Fitting a nanobody to an exonuclease domain-containing protein from Rhizoctonia solani

How does a binder cover a surface that is both oily and charged? This site, on an exonuclease domain-containing protein from Rhizoctonia solani, mixes hydrophobic side chains with arginines and acids. Burying the former releases water favorably, while burying the latter is costly unless they find partners.

The target sequence is: MHPYSAASTSLIPSKTPLAVPPKYYSPERYRGLSCLAVGAGAGGSVNMLAKVIIVDYWGNAMLDTFVRPTEPVIDYRTAQTKITDEDLDGPQALPFAIVQARVIELISGYIIIGHSLWNDLSVLGIG

The starting nanobody is: DVQLQASGGGSVQAGGSLRLSCVASQNISRLPDVGWYRQVPGSQRERVALIFKDMIDYAGSVEGRFTISRDNAKNSIYLQMNNLKPEDSAVYYCRAAKERSYWGQGTQVTVSS

A model of the two together, with the target as the first chain:
Amino acid sequence: MHPYSAASTSLIPSKTPLAVPPKYYSPERYRGLSCLAVGAGAGGSVNMLAKVIIVDYWGNAMLDTFVRPTEPVIDYRTAQTKITDEDLDGPQALPFAIVQARVIELISGYIIIGHSLWNDLSVLGIG
Amino acid sequence: DVQLQASGGGSVQAGGSLRLSCVASQNISRLPDVGWYRQVPGSQRERVALIFKDMIDYAGSVEGRFTISRDNAKNSIYLQMNNLKPEDSAVYYCRAAKERSYWGQGTQVTVSS
Repeated sequence: MHPYSAASTSLIPSKTPLAVPPKYYSPERYRGLSCLAVGAGAGGSVNMLAKVIIVDYWGNAMLDTFVRPTEPVIDYRTAQTKITDEDLDGPQALPFAIVQARVIELISGYIIIGHSLWNDLSVLGIG
Repeated sequence: DVQLQASGGGSVQAGGSLRLSCVASQNISRLPDVGWYRQVPGSQRERVALIFKDMIDYAGSVEGRFTISRDNAKNSIYLQMNNLKPEDSAVYYCRAAKERSYWGQGTQVTVSS
């Protein structure tokens, strides 16, 4: 699975708690992170954050938002992301600075579950 | 638990103004995320304005006409709505949040042509 595919993220938890060893019995310490990126820069080769989802251990959304572009979008990567210009230019997209600050607030001090998390943290500018 | 009570809605002619208020039952100074949302029957609730810590964002359709503010000493969140248009007619809900969201019961705004 490619690390940027929403379908490849096993971080979207089910409604049931994850099965863990007894020493990890504090489910509140776990949070899932999933990001989608679109292409910016020459040839659309630069990853630019476009969507963020953070969930708690039980699968409840803590953050689920489109992110307003900071550069022109060259490649929406719609086949993988399903993201359109209306999603990112619409009234519900949040500015990158607000998204970054909310993500930092929600993940600091927690065990983060994700697929290819280094890619997600990179496009979030956390790191 | 935090209880939010929204008020200030009403009927107004296009071009008019209203000020919405949202009073919390408890201290909201520790809730970094406050906002106003609106909903027209048959549509999803949409964000109108928010404050997250020191950052403010408005929906493009209301920018320049609406101003969100909070007063932590009064446990209150406000929305000043100027130059109202018929498309602003909706039920307006206030929200305050950190990890959990607390919602007001809504206040109706109706703008006539």

Structures and effects on binding here come from computation, with an interface score standing in for experiment. Residues are numbered sequentially along each chain, not by an antibody scheme. Each candidate swaps binder residues in the running best and is compared with it.

1. What does M55T+D57N+K98P do? M55 rests against target A97 and I98, D57 forms a salt bridge with target R68 beside P95, and K98 grazes target E105. The combination is predicted to be very harmful, and no reliable binding pose emerges. It removes hydrophobic surface, neutralizes an acid and constrains CDR3 all at once, so the cause cannot be singled out.

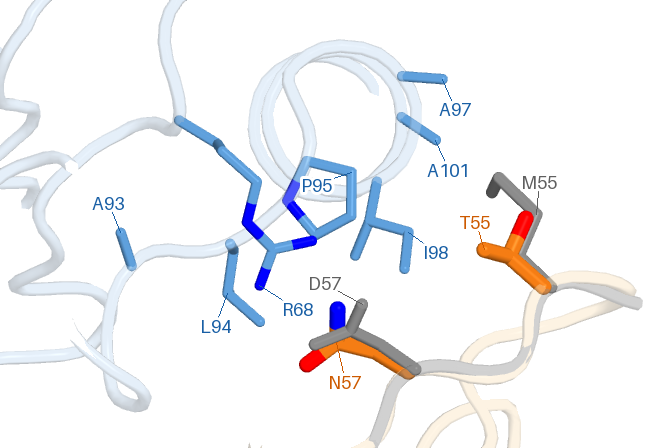
D57N and M55T overlaid on the earlier pose near target R68, A97 and I98, with old side chains gray, new ones orange and target residues blue. Each close-up shows one of several predicted models, with close polar atoms joined by dashes; the text goes by what most predictions agree on, which may be fewer bonds.

2. Can methionines serve in CDR2, as in L50M+F52M? L50 touches target I98, and F52 lies against target A101 and R102. This candidate is far inferior by the score, and its placement is uncertain. Flexible chains may fit the helix less well than a branched leucine and a flat ring, though either swap could be responsible.

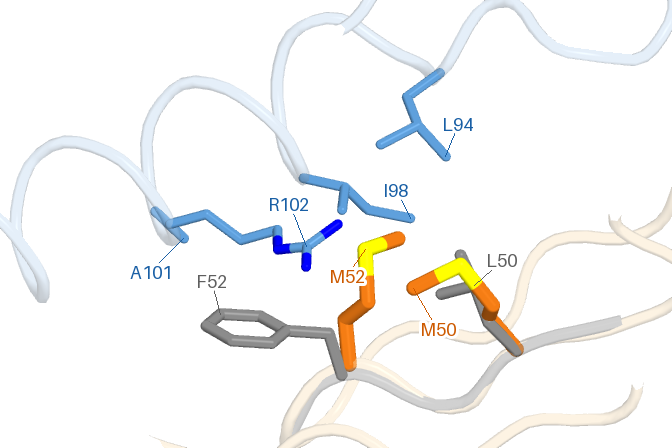
F52M and L50M overlaid on the earlier pose near target I98, A101 and R102.

3. How does E99T fare, given that E99 pairs with target R31 and touches M62? The swap is predicted to be harmful. T99 still reaches M62, but the salt bridge disappears, as does a hydrogen bond from binder R47 to the backbone of target Q92. Position 99 probably needs a negative charge to answer R31.

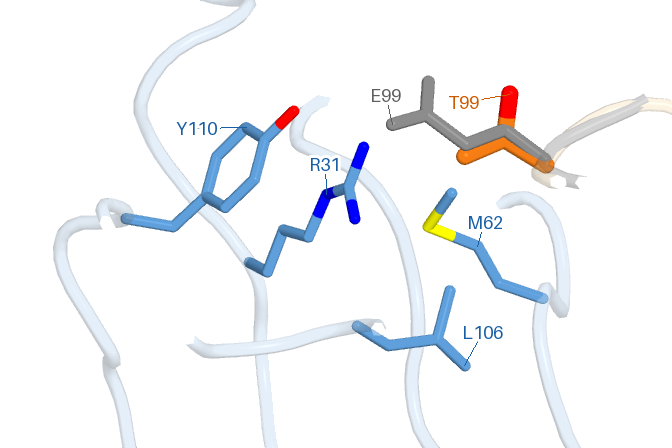
E99T with target R31 and M62.

4. What if M55Y puts a ring where methionine meets target A97 and I98? The result is inferior by the score, with no dependable pose. A rigid, polar-tipped tyrosine may suit this small hydrophobic patch less well than a pliable chain.

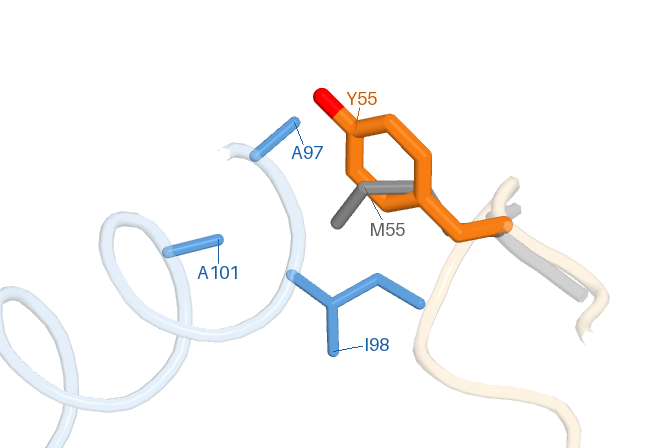
M55Y with target A97, I98 and A101.

5. What comes of P32H+E99D? P32 has no steady contact, while E99 still engages target R31 and M62. The pair is predicted to be helpful and becomes the running best. H32 hydrogen-bonds to target E105, and the shorter D99 keeps the R31 salt bridge while leaving M62. The new bond is a plausible source of the gain, but neither swap is tested alone.

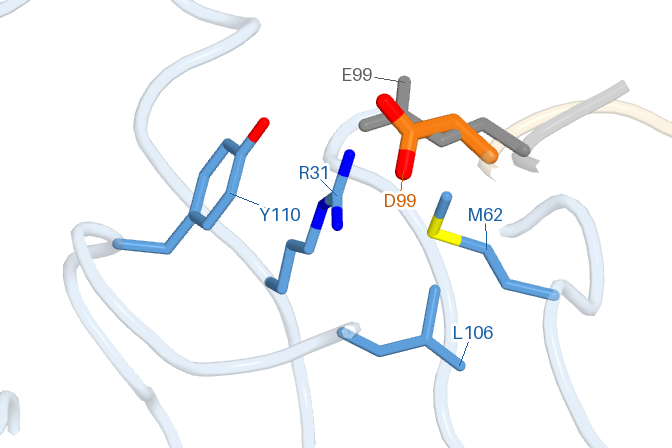
E99D with target R31 and M62.

6. How about H32K+D99E, replacing the histidine bonded to target E105 and lengthening the acid paired with target R31? By the score this is much inferior, and the pose becomes unreliable. Since E99 bridges to R31 in the starting design, suspicion falls on K32, although it is not isolated. An opposite charge near E105 may not be enough without the right shape.

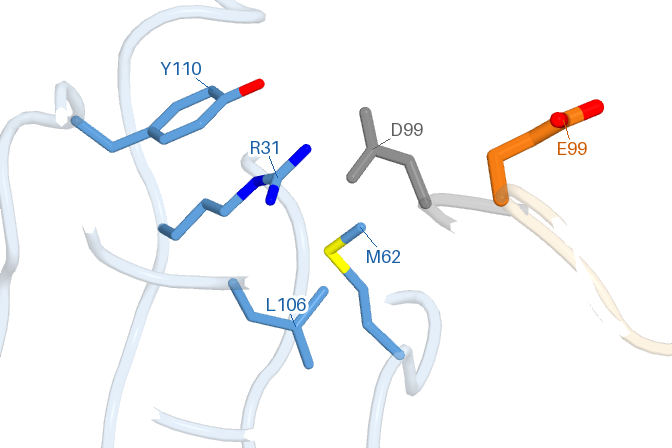
D99E with target R31 and M62.

7. Does K98R matter, when K98 only brushes target E105 and L106? It is predicted to be harmless, with no real gain, and is not kept. R98 forms a salt bridge with E105, and binder H32 settles against that same glutamate. The contacts do not explain the unchanged score, though exposed ion pairs often add little.

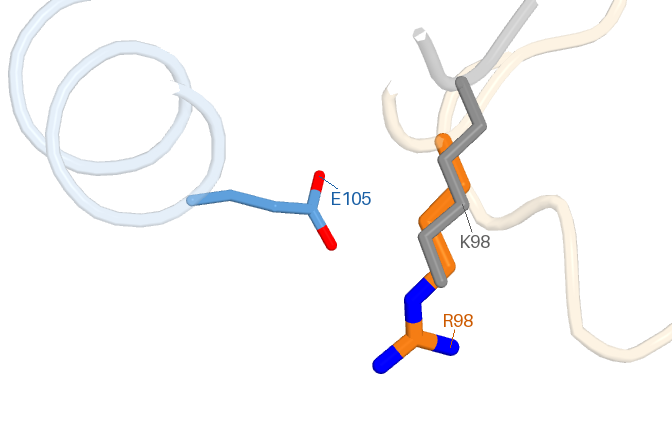
K98R with target E105.

8. What happens with D57M, which puts a hydrophobic chain in place of the acid touching target R68 and P95? The swap is predicted to be very harmful, leaving no trustworthy pose. Methionine could in principle lie against a proline, but it cannot balance an arginine. This single swap suggests that the R68 salt bridge is an anchor.

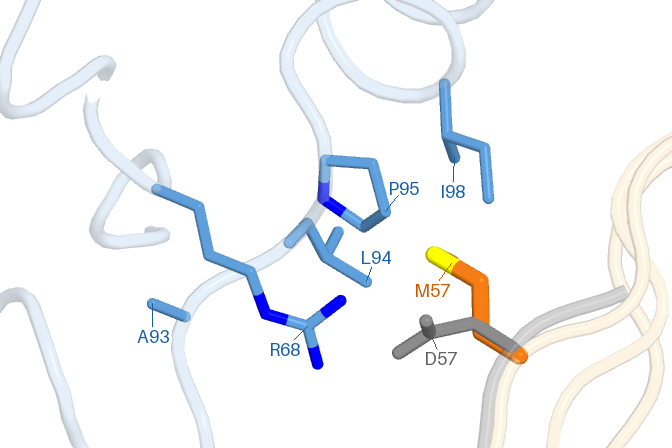
D57M overlaid on the earlier pose near target R68 and P95.

9. Can hydroxyl groups stand in for acids in D33Y+D57T? D33 pairs with target R102, and D57 with target R68. The candidate is far inferior by the score and cannot be placed with confidence. Both arginines lose their countercharge, but the loss at 57 might suffice, so this says little about 33.

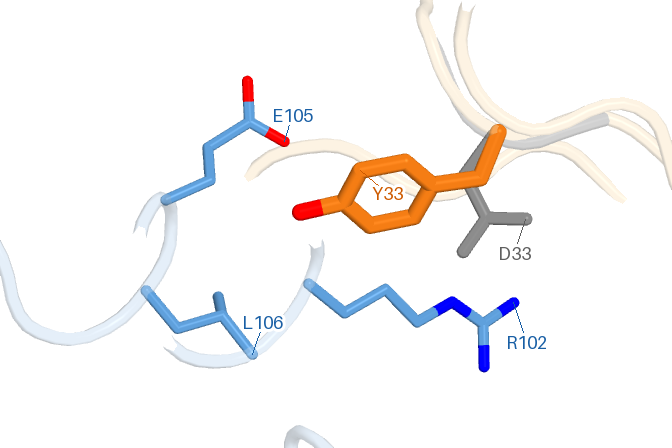
D33Y overlaid on the earlier pose near target R102, E105 and L106.

10. Where does D33F+L50I+K98W lead? D33 bridges to target R102, L50 now leans on target L94, and K98 skims target E105 and L106. The trio is predicted to be strongly harmful, with no settled pose. Trading charges for bulky rings probably suits the charged part of the helix poorly, though the isoleucine may contribute too.

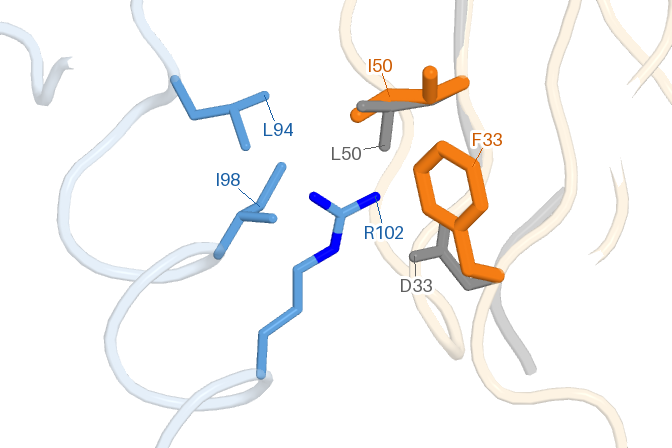
D33F and L50I overlaid on the earlier pose near target L94, I98 and R102.

11. What about L50Y alone, enlarging the side chain next to target L94? The score hardly moves, so the swap is predicted to be harmless, and leucine stays. Y50 touches target L94 and I98 and hydrogen-bonds to R102, while binder H32 closes against target E105. There seems to be room for a ring, but the cost of burying it may offset its extra contacts.

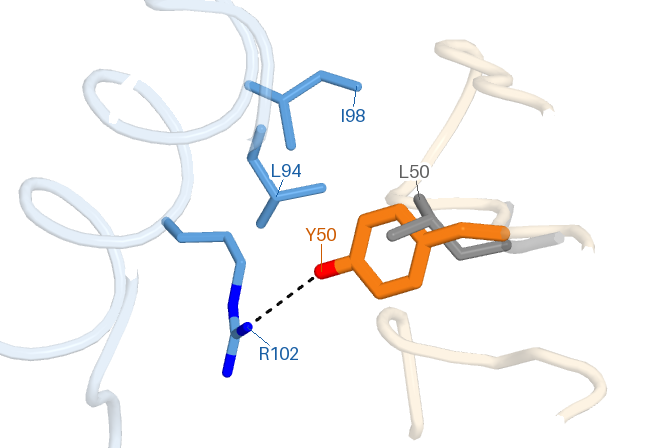
L50Y with target L94, I98 and R102.

12. What does one more methylene do in D33E, at the salt bridge with target R102? This candidate is superior by the score and becomes the running best. E33 keeps the bridge, binder H32 rests against target E105, and the backbone of binder K98 gains a hydrogen bond to R102. The longer acid may let both loops sit more comfortably around the arginine.

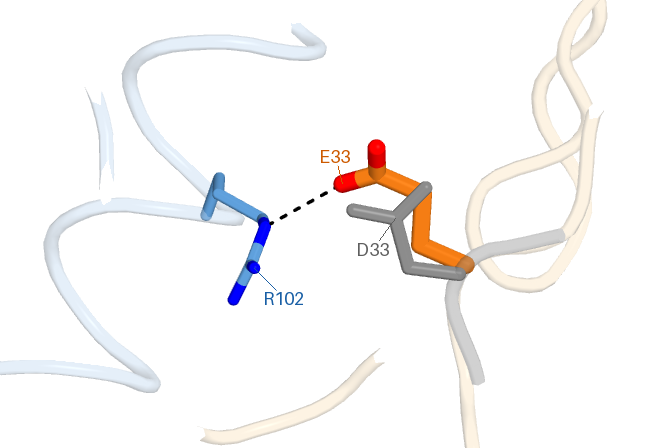
D33E with target R102.

13. How do two tyrosines behave in F52Y+D57Y? F52 covers target A101, R102 and E105, while D57 engages target R68 and P95. Together they are predicted to be very harmful. Yet Y52 adds contact with I98 and hydrogen bonds to E105 and the A101 backbone, and Y57 stays on P95 and hydrogen-bonds to R68. In the framework, E46 reaches target P91 while R47 loses part of its hold on target Q92. The new contacts probably cannot repay the lost salt bridge, although neither swap is isolated.

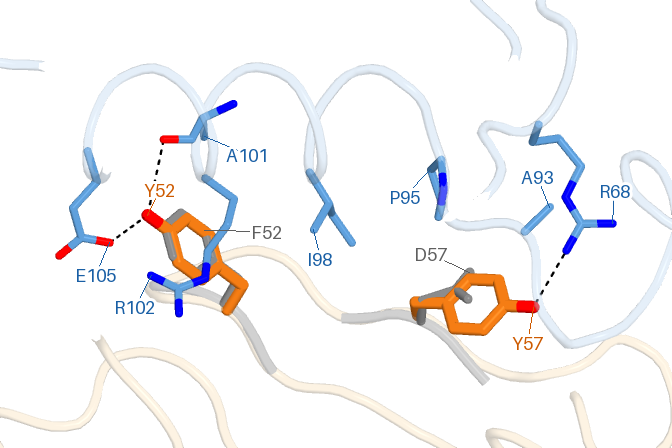
D57Y and F52Y with target R68, P95, A101 and E105.

14. Is K98R different with E33 present, now that K98 touches target E105 and bonds through its backbone to target R102? Again it is predicted to be harmless, with no advantage, and is left out. R98 keeps the backbone bond, which needs no particular side chain, but loses the E105 contact.

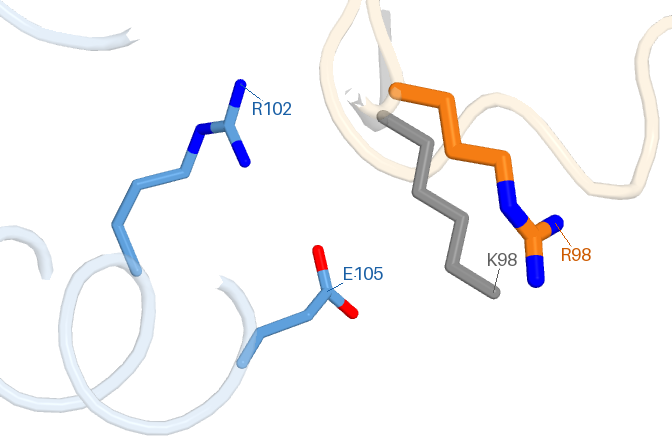
K98R with target R102 and E105.

15. What follows from K53R+K98R+R100Y? K53 only grazes target E105, K98 contacts target R102 and E105, and R100 has no steady partner. The set is predicted to be helpful, and all three swaps enter the running best. R53 and R98 both form salt bridges with E105, though the backbone bond from 98 to R102 is gone. Y100 hydrogen-bonds to target D56 and lies against it and M62, while binder E33 fits closer to R102. Since K98R alone changes little, the gain probably involves R53, Y100 or the combination.

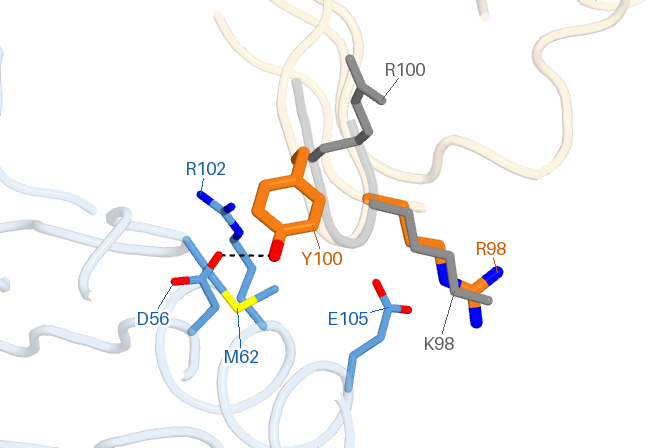
K98R and R100Y with target D56, M62, R102 and E105.

16. What is the effect of L50A+R95W? L50 now touches target I98, and R95 sits close to the like charge of target R102. This candidate is much inferior by the score and has no credible pose. Any relief from repulsion may be outweighed by a gap at 50 or crowding by tryptophan.

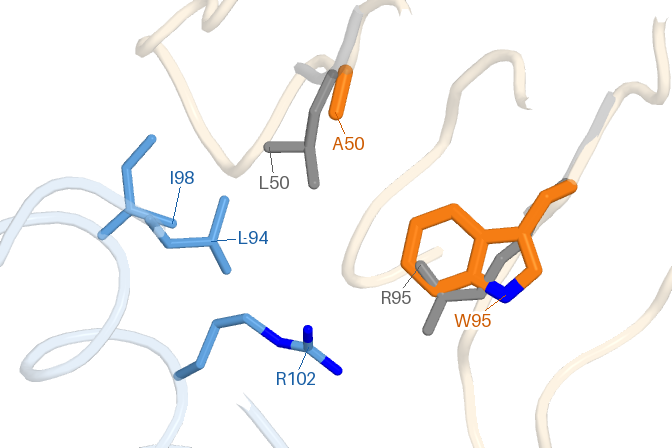
R95W and L50A overlaid on the earlier pose near target L94, I98 and R102.

17. Can smaller side chains do the work in H32Q+F52G+D57A? H32 bonds to target E105, F52 spans the target helix from I98 to E105, and D57 engages target R68 and P95. The swaps are predicted to be very harmful, and the pose is unresolved. Stripping away the central ring and an anchoring acid is the likely cause, and the glutamine cannot be judged separately.

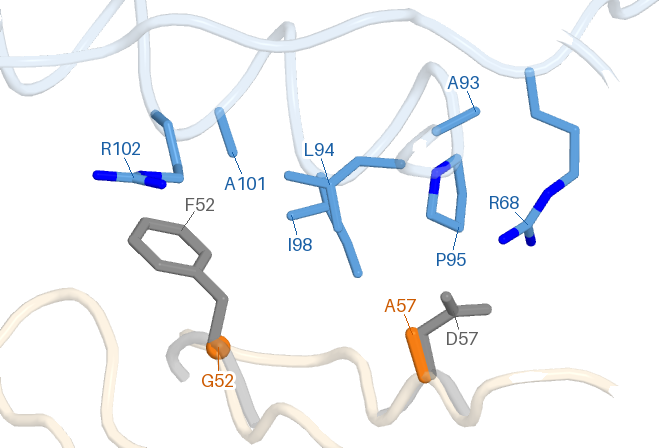
D57A and F52G overlaid on the earlier pose near target R68, P95, I98 and R102.

The best design overall is candidate 15, carrying P32H+D33E+K53R+K98R+E99D+R100Y. It is far superior to the start by the score, and its interface is predicted with confidence.

Its sequence is: DVQLQASGGGSVQAGGSLRLSCVASQNISRLHEVGWYRQVPGSQRERVALIFRDMIDYAGSVEGRFTISRDNAKNSIYLQMNNLKPEDSAVYYCRAARDYSYWGQGTQVTVSS

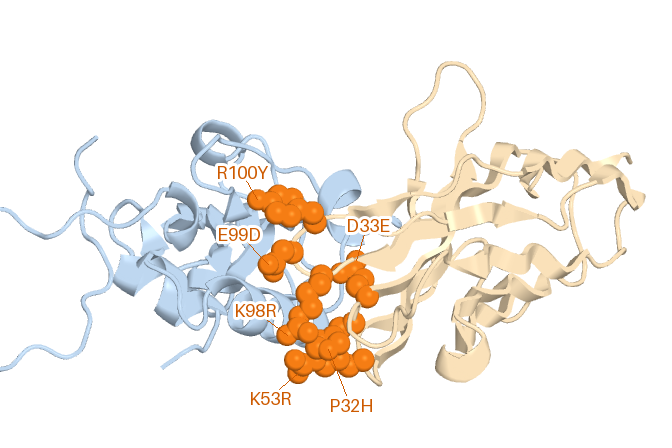
The final complex, with the target pale blue, the binder pale orange and side chains that differ from the start as orange spheres.

What does this target want, then? The predictions favor an acid facing each of three target arginines: binder D57 for R68, E33 for R102 and D99 for R31. Single swaps support the need for charge at 57 and 99, and a preference for glutamate over aspartate at 33.

Between these charges, the predictions favor hydrophobic cover from binder L50, F52 and M55 over the target helix around I98, with tyrosine tolerated at 50. Binder R47 holds target Q92 and L94, though it is never varied. Binder H32, R53 and R98 surround target E105, and Y100 reaches target D56 and M62, but these arrive in groups, so their individual worth is uncertain.

The predictions argue against neutralizing the acids, placing tyrosine at 55, or shrinking the hydrophobic side chains along with other swaps. Above all, they discourage giving up the R68 salt bridge, even for new hydrogen bonds: every candidate that replaces D57 scores far worse.